Scientist: The target is a bacterial DUF2695 domain-containing protein: MVPATRNSQSDTSHDRRPPIPLSSLGDIFDHLDRTSMTGYECDHTFALTSTFLQKNNLPVEATLEWLGENGAGCDCEVIFNVCPEWEDAVGYTPPDEDDA

The starting binder is a nanobody, numbered sequentially along its chain: QVQLVESGGGLVQAGGSLRLSCAASGRTFSNYNMGWFRQAPGKEREFVAAIRIFRNRRYYADSVKGRFTISRDNAKNTVYLQMNSLKPEDTAVYYCAAAYLWGDVRPSSVYNYWGQGTQVTVSS

The predicted pose of the binder on its target:
């Protein structure tokens, strides 16, 4: 069934939904952001993202392919290139209280 | 290019308060984590506070927790450091800095853009 929404408005013909729930995509962003704070240096792979997907029984190959289509070839590029485009869709949260 | 300009420094008595501002030119805040550092004469530059763009997570050096608060106003492209209960050991030049979104925000080496600094002097 072709969606009723056409690609003439603010979207492009390249927009495709992730193969995981949006809440799970937001959890990936949170995991990557928190882990980067520990001093973790990206090894230019999807090591963190793929481990997260496996632990949560989410489709690994399909999700990594989708991330690649959205500009990420590794964990840090998920934050640089995918997170800014999708942060509104995955659920915006007001500023958190401080953590020590 | 990103340009950062600090303001709000000055002389204040111990126990007093100051609010520092750091204005960024352009569309800086949506692409950067922001931090404050300080350097006293003869000492190495040290981390004070940072605020990450992702969910506004805030981080503080232990020496300032409970006394200093970092915040930002995206509409004004400005980050603030509210400094309360100031002590003579807080005397330093305070620098605003911007870092890309990946990485720890506490080491000064991760920051790519720096302001020129504003002097804070706390008299006893």
């Amino acid at each position: 069934m072709v969606p009723a929404t056409r690609n003439s408005q603010s979207d492009t013909s390249h927009d495709r939904r992730p193969p995981i729930p949006l809440s799970s995509l937001g959890d990936i962003f949170d995991h990557l952001d928190r882990t980067s704070m520990t001093g973790y240096e990206c090894d230019h792979t999807f090591a963190l993202t793929s481990t997260f997907l496996q632990k949560n029984n989410l489709p690994v190959e399909a999700t990594l392919e989708w991330l690649g289509e959205n500009g990420a070839g590794c964990d840090c590029e998920v934050i640089f290139n995918v997170c800014p485009e999708w942060e509104d869709a995955v659920g915006y949260t007001p500023p958190d209280e401080d953590d020590a | 290019q990103v340009q950062l300009v600090e303001s709000g420094g000055g002389l204040v008595q111990a126990g007093g308060s100051l609010r520092l501002s750091c204005a960024a030119s352009g569309r800086t805040f949506s692409n950067y984590n922001m931090g404050w550092f300080r350097q006293a004469p003869g000492k190495e530059r040290e981390f004070v506070a940072a605020i990450r763009i992702f969910r506004n997570r805030r981080y503080y050096a232990d020496s300032v927790k409970g006394r200093f608060t970092i915040s930002r106003d995206n509409a004004k492209n400005t980050v603030y450091l509210q400094m309360n209960s100031l002590k003579p050991e807080d005397t330093a030049v305070y620098y605003c800095a911007a870092a890309y979104l990946w990485g720890d925000v506490r080491p000064s080496s991760v920051y790519n853009y720096w302001g020129q600094g504003t002097q804070v002097t706390v008299s006893s």

Where does it sit?

Colleague: On a mostly helical site, where the target's acidic Asp30 and Asp33 lie near nonpolar Phe29, Met37, Ile79 and Phe80. The binder approaches with CDR2 and CDR3. All structures and outcomes here are computed, not measured.

Scientist: Take F54G/L101Y. Phe54 in CDR2 touches the target's Phe29, Asp30, Asp33 and Cys83; Leu101 in CDR3 touches its Ile79 and Phe80.

Colleague: Predicted affinity falls sharply, and no reliable pose emerges. Lost packing at 54 or crowding at 101 could be responsible.

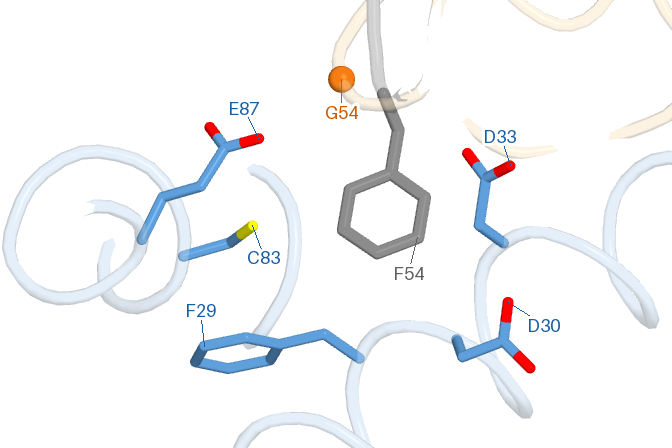
F54G near target Phe29, Asp30 and Asp33, with the old side chain gray, the new orange and target residues blue. In every panel, a dashed line is a polar contact in that particular model; only those that persist from model to model count as bonds in the text.

Scientist: What about N33D/N56G? Asn33 in CDR1 has no stable contact, and Asn56 in CDR2 grazes target Asp96.

Colleague: Predicted binding is greatly reduced, with no dependable placement. The contacts don't explain it, though an acidic target might repel the added aspartate.

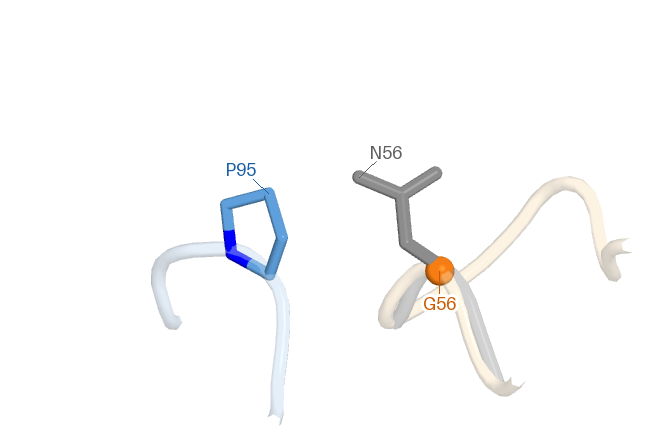
N56G beside target Pro95.

Scientist: And R57F? This CDR2 arginine forms salt bridges with target Asp30 and Asp33 and lies against the like-charged Arg34.

Colleague: Predicted affinity is far lower, and the pose becomes uncertain. Phenylalanine cannot form salt bridges, which probably outweighs any relief from repulsion.

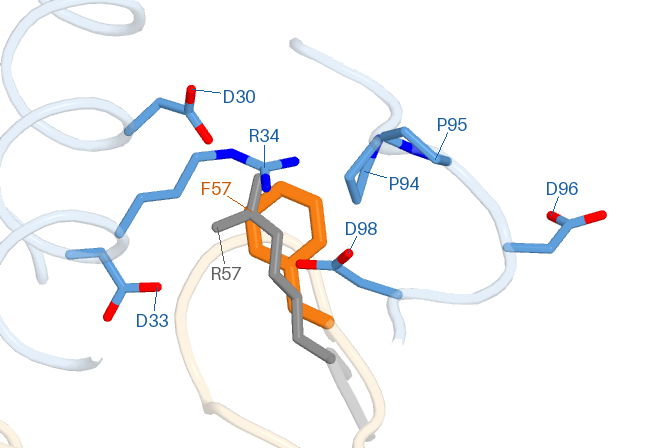
R57F with target Asp30, Asp33 and Arg34.

Scientist: N56G/Y100G? Asn56 skims target Asp96, and Tyr100 in CDR3 brushes target Phe80.

Colleague: Predicted binding is improved, so this mutant becomes the parent. Neither glycine holds a contact, but binder Arg106 now meets target Met37. The loops may settle more easily, though neither edit can take sole credit. N56G being tolerated here casts suspicion on N33D earlier.

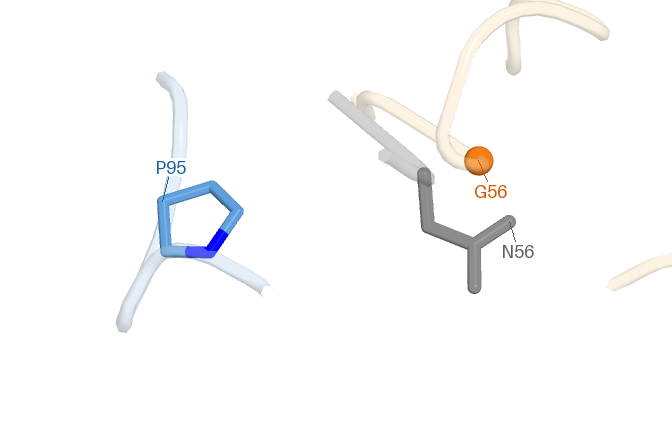
N56G near target Pro95.

Scientist: W102F/D104T, in CDR3? Trp102 nestles among target Leu32, Tyr40, Cys42, Ile79 and others, hydrogen-bonding to Tyr40's backbone. Asp104 touches target Met37 and makes a backbone hydrogen bond with Ser36.

Colleague: The predicted effect is strongly negative, leaving no credible pose. Phenylalanine is smaller and lacks the indole NH, a plausible cause, but the threonine may contribute.

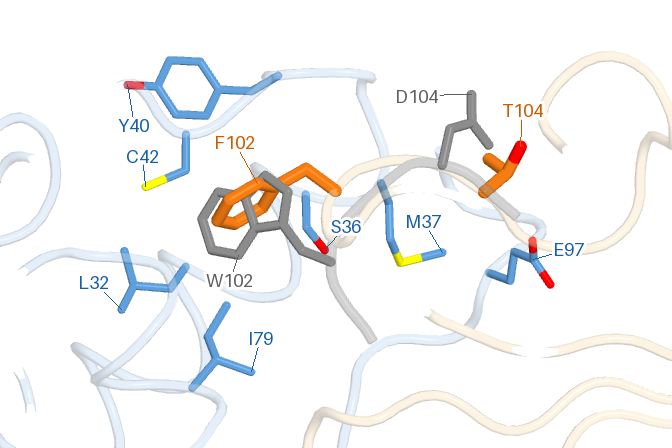
W102F/D104T among target Leu32, Ser36, Met37 and Tyr40.

Scientist: R57H? In this parent, Arg57 pairs with target Asp30 and Asp98.

Colleague: Predicted affinity is lower. Histidine rests against target Arg34 without either salt bridge, while binder Phe54 gains target Glu87. A shorter, mostly neutral side chain seems a poor partner for those acids.

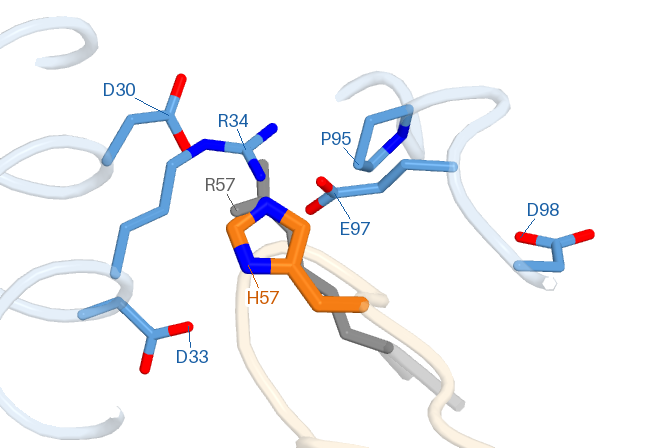
R57H with target Asp30, Arg34 and Asp98.

Scientist: G103L? This CDR3 glycine hydrogen-bonds through its backbone to target Ser36.

Colleague: That is expected to reduce affinity greatly, and no convincing complex forms. The backbone probably lies too close to the target to accommodate leucine.

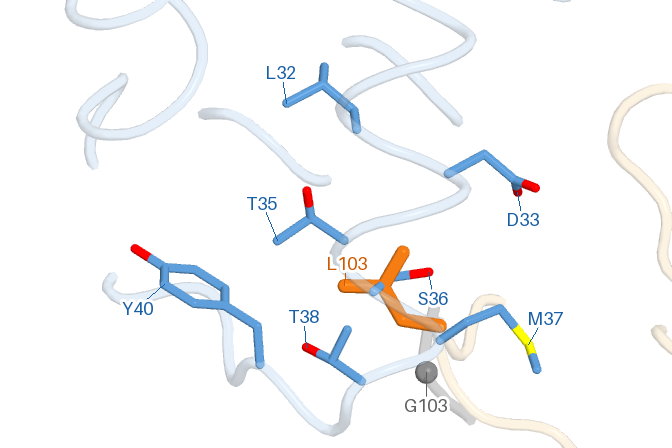
G103L beside target Ser36 and Met37.

Scientist: Y59R? Tyr59 in CDR2 leans on target Met37 and Ala100.

Colleague: Predicted affinity falls steeply. Arginine gains a salt bridge to target Asp98 but leaves Met37. The pose shifts, and binder Trp102 loses its hydrogen bond to target Tyr40. The new charge pair apparently cannot repay the disrupted packing.

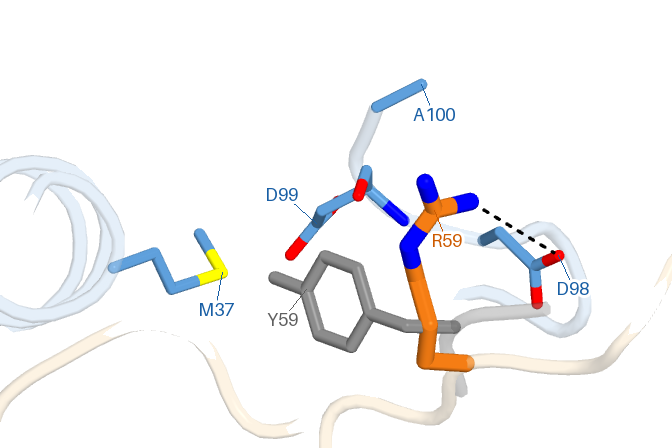
Y59R with target Met37 and Asp98.

Scientist: R55L/R106Y? Arg55 in CDR2 pairs with target Glu87 and touches Tyr92. Arg106 in CDR3 contacts target Met37 and hydrogen-bonds to its backbone.

Colleague: Predicted binding is reduced. Leucine keeps Tyr92 and tyrosine keeps Met37, but the salt bridge and hydrogen bond disappear, and binder residues 104 and 105 leave Met37. Any of these losses could matter.

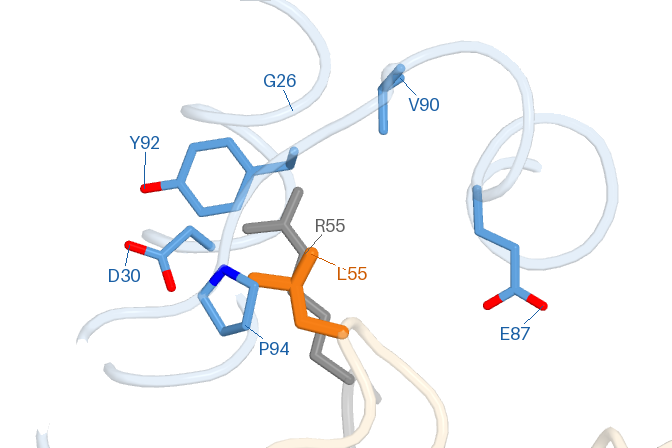
R55L near target Glu87 and Tyr92.

Scientist: How about R55F/D104F? Arg55 has that Glu87 salt bridge, and Asp104 meets target Ser36 and Met37.

Colleague: Predicted affinity is much lower, without a trustworthy pose. Lost charge pairing or the bulk of either ring might be the cause.

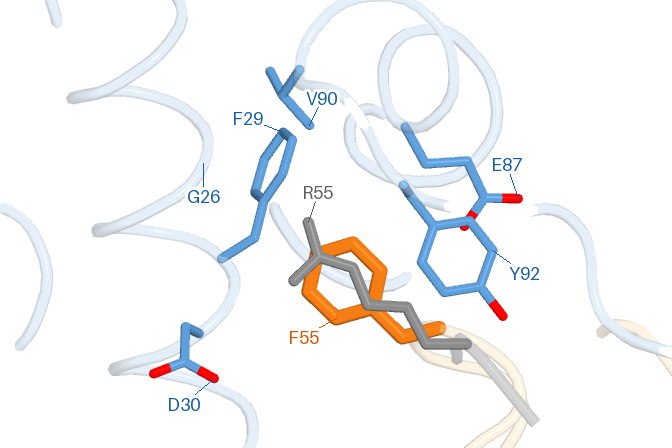
R55F near target Asp30, Glu87 and Tyr92.

Scientist: G103Y/V105I? Gly103 bonds to target Ser36, and Val105, also in CDR3, touches target Met37.

Colleague: Predicted binding is severely reduced, and placement is unreliable. Given the leucine result at 103, tyrosine is the likelier culprit, though isoleucine isn't cleared.

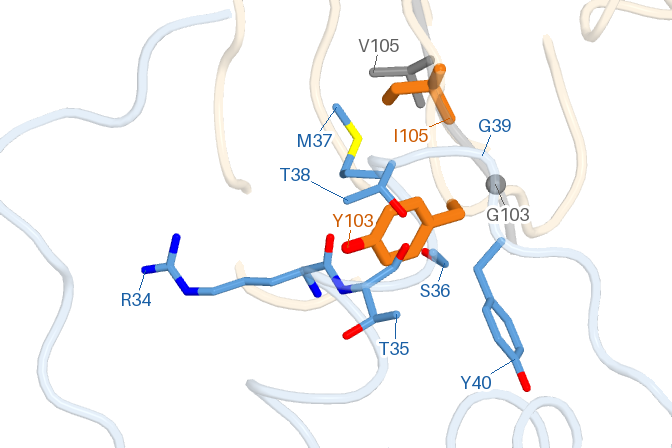
G103Y/V105I by target Ser36, Met37 and Tyr40.

Scientist: R57Y, replacing the arginine that bridges to target Asp30 and Asp98?

Colleague: The predicted effect is large and negative, with no settled pose. A hydroxyl apparently cannot substitute for positive charge.

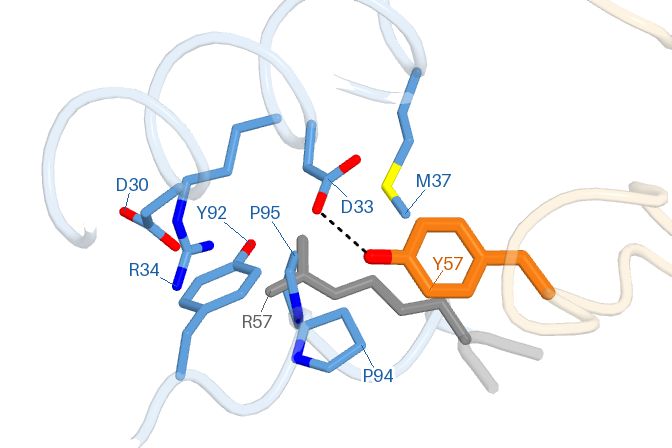
R57Y with target Asp30, Asp33 and Arg34.

Scientist: F54V? The ring touches target Phe29, Asp30, Asp33 and Cys83.

Colleague: Predicted affinity rises, and this becomes the parent. Valine keeps all but Cys83. Binder Arg55 gains a salt bridge to target Asp27, packing against Asp30 and a hydrogen bond to Gly26's backbone, although CDR3 sheds some contacts. The smaller side chain may let its neighbor reach the acidic helix.

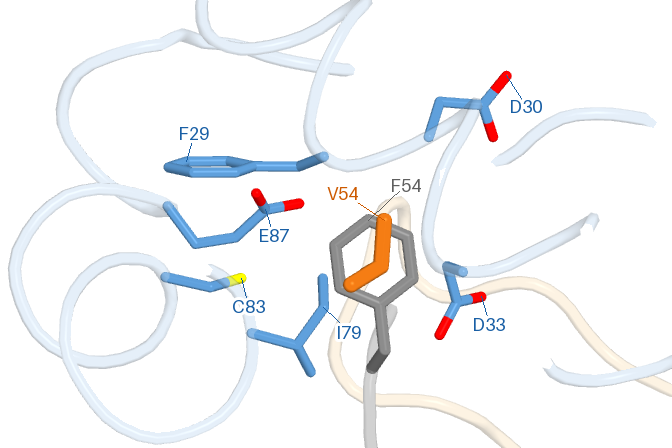
F54V against target Phe29, Asp30 and Asp33.

Scientist: I53V/G103Y? Ile53 in CDR2 only grazes target Glu87, and Gly103 holds its bond to Ser36.

Colleague: Predicted affinity falls a long way, and the pose is unresolved. Crowding at 103 again seems likely, but valine's share is unknown.

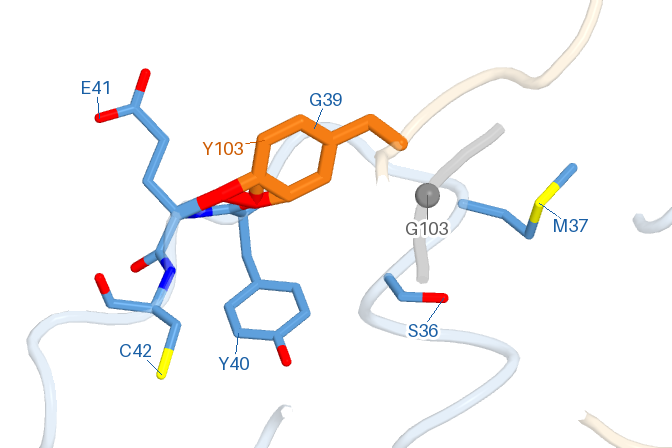
G103Y near target Ser36, Met37 and Tyr40.

Scientist: L101T? The leucine rests on target Ile79 and Phe80.

Colleague: Predicted binding is reduced. Threonine still reaches both, while binder Trp102 trades target Phe80 for Leu32 and Leu48. A smaller, more polar residue probably covers this hydrophobic patch less well.

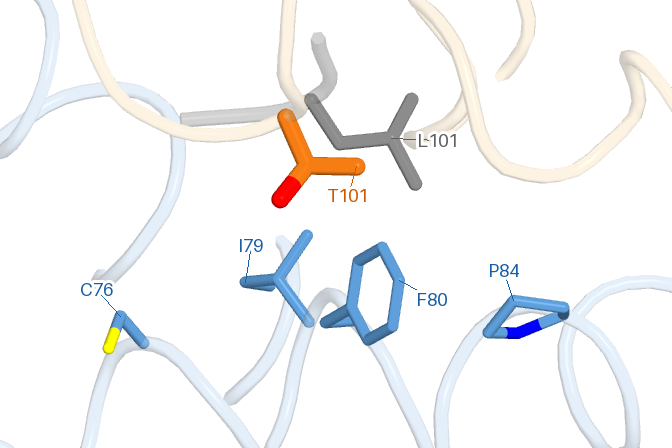
L101T against target Ile79 and Phe80.

Scientist: R52T? Arg52 in CDR2 forms a salt bridge with target Asp33, hydrogen-bonds to Ser36 and touches Met37.

Colleague: The predicted effect is negative. Threonine only just reaches Asp33, presumably lacking the length and charge for those interactions.

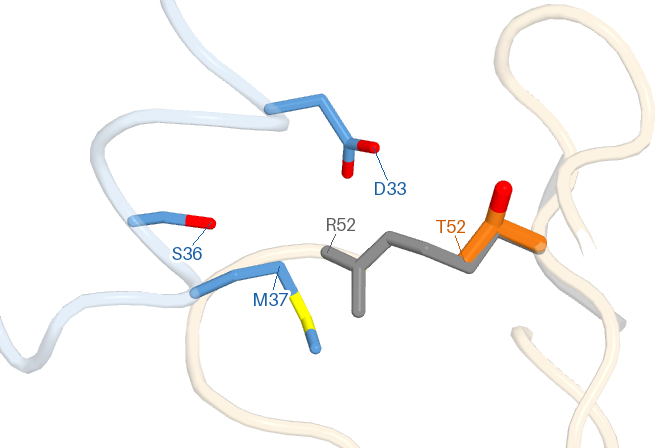
R52T with target Asp33, Ser36 and Met37.

Scientist: R55L/G103T? Arg55 now pairs with target Asp27 and Asp30 and hydrogen-bonds to Gly26 and Glu87. Gly103 bonds to target Ser36.

Colleague: Predicted affinity is far lower. Threonine keeps a backbone bond to Ser36. Leucine touches Asp30 and Tyr92 but loses the salt bridges and hydrogen bonds. That looks costly, though threonine may also strain its loop.

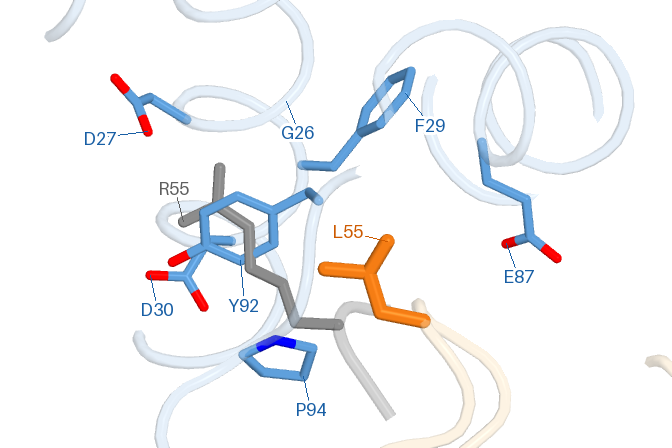
R55L among target Gly26, Asp27, Asp30 and Tyr92.

Scientist: Y59W/L101F? Tyr59 lies on target Met37, and Leu101 on target Ile79 and Phe80.

Colleague: This pair is expected to reduce affinity substantially. Both keep their partners, with tryptophan adding target Glu97 and phenylalanine adding Cys76. Yet binder Val54 and Arg55 lose packing against target Asp30, and Trp102 loses Phe80. The larger rings may displace their neighbors.

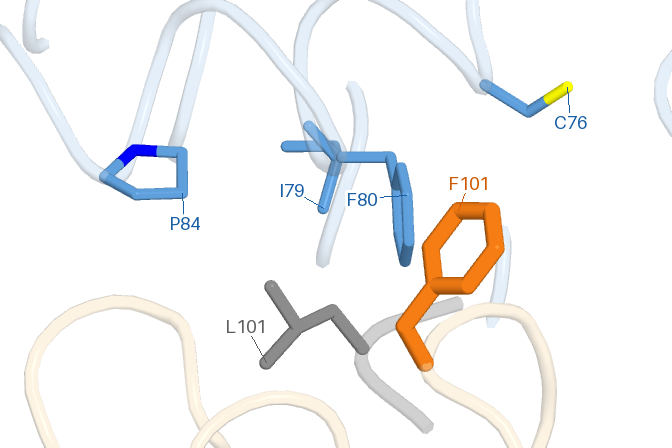
L101F with target Cys76, Ile79 and Phe80.

Scientist: R57F/R58N, in CDR2? Arg57 pairs with target Asp30 beside Arg34, and Arg58 brushes target Glu97 and Asp98.

Colleague: Predicted binding is heavily reduced, with no reliable arrangement. R57F had a similar effect alone, so it may suffice.

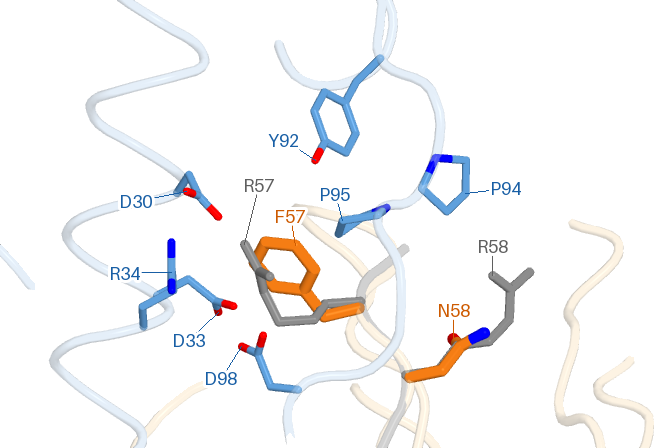
R57F/R58N near target Asp30, Arg34 and Asp98.

Scientist: Which design comes out best?

Colleague: The one carrying F54V/N56G/Y100G, with a confidently modelled interface and much higher predicted affinity than the start: QVQLVESGGGLVQAGGSLRLSCAASGRTFSNYNMGWFRQAPGKEREFVAAIRIVRGRRYYADSVKGRFTISRDNAKNTVYLQMNSLKPEDTAVYYCAAAGLWGDVRPSSVYNYWGQGTQVTVSS

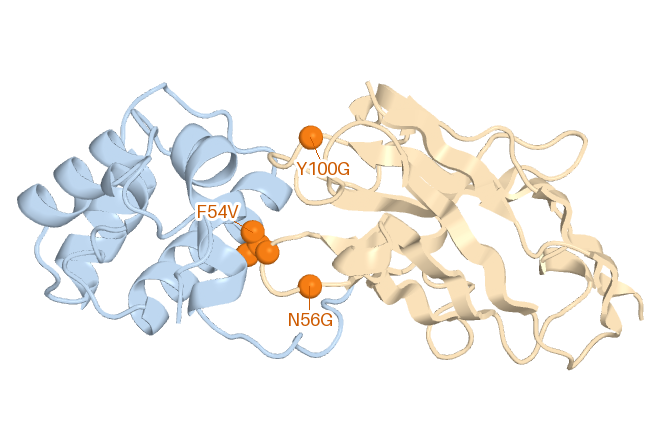
The final complex, target pale blue and binder pale orange, with side chains that differ from the start as orange spheres.

Scientist: So what does this target want from a binder?

Colleague: The predictions favor CDR2 arginines at 52, 55 and 57, facing the target's Asp27, Asp30 and Asp33, with compact valine at 54. They favor nonpolar cover too: binder Tyr59 and Val105 on target Met37, Leu101 on Ile79 and Phe80, and Trp102 reaching between Tyr40 and Ile79. Glycine suits 103, against target Ser36, and glycines at 56 and 100 help as a pair. The support for Arg55, Trp102 and Val105 comes only from contacts and combined edits.

They argue against neutral replacements for those arginines, bulk at 103, a small polar residue at 101, larger rings at 59 and 101 together, and gaining a salt bridge at the expense of existing packing.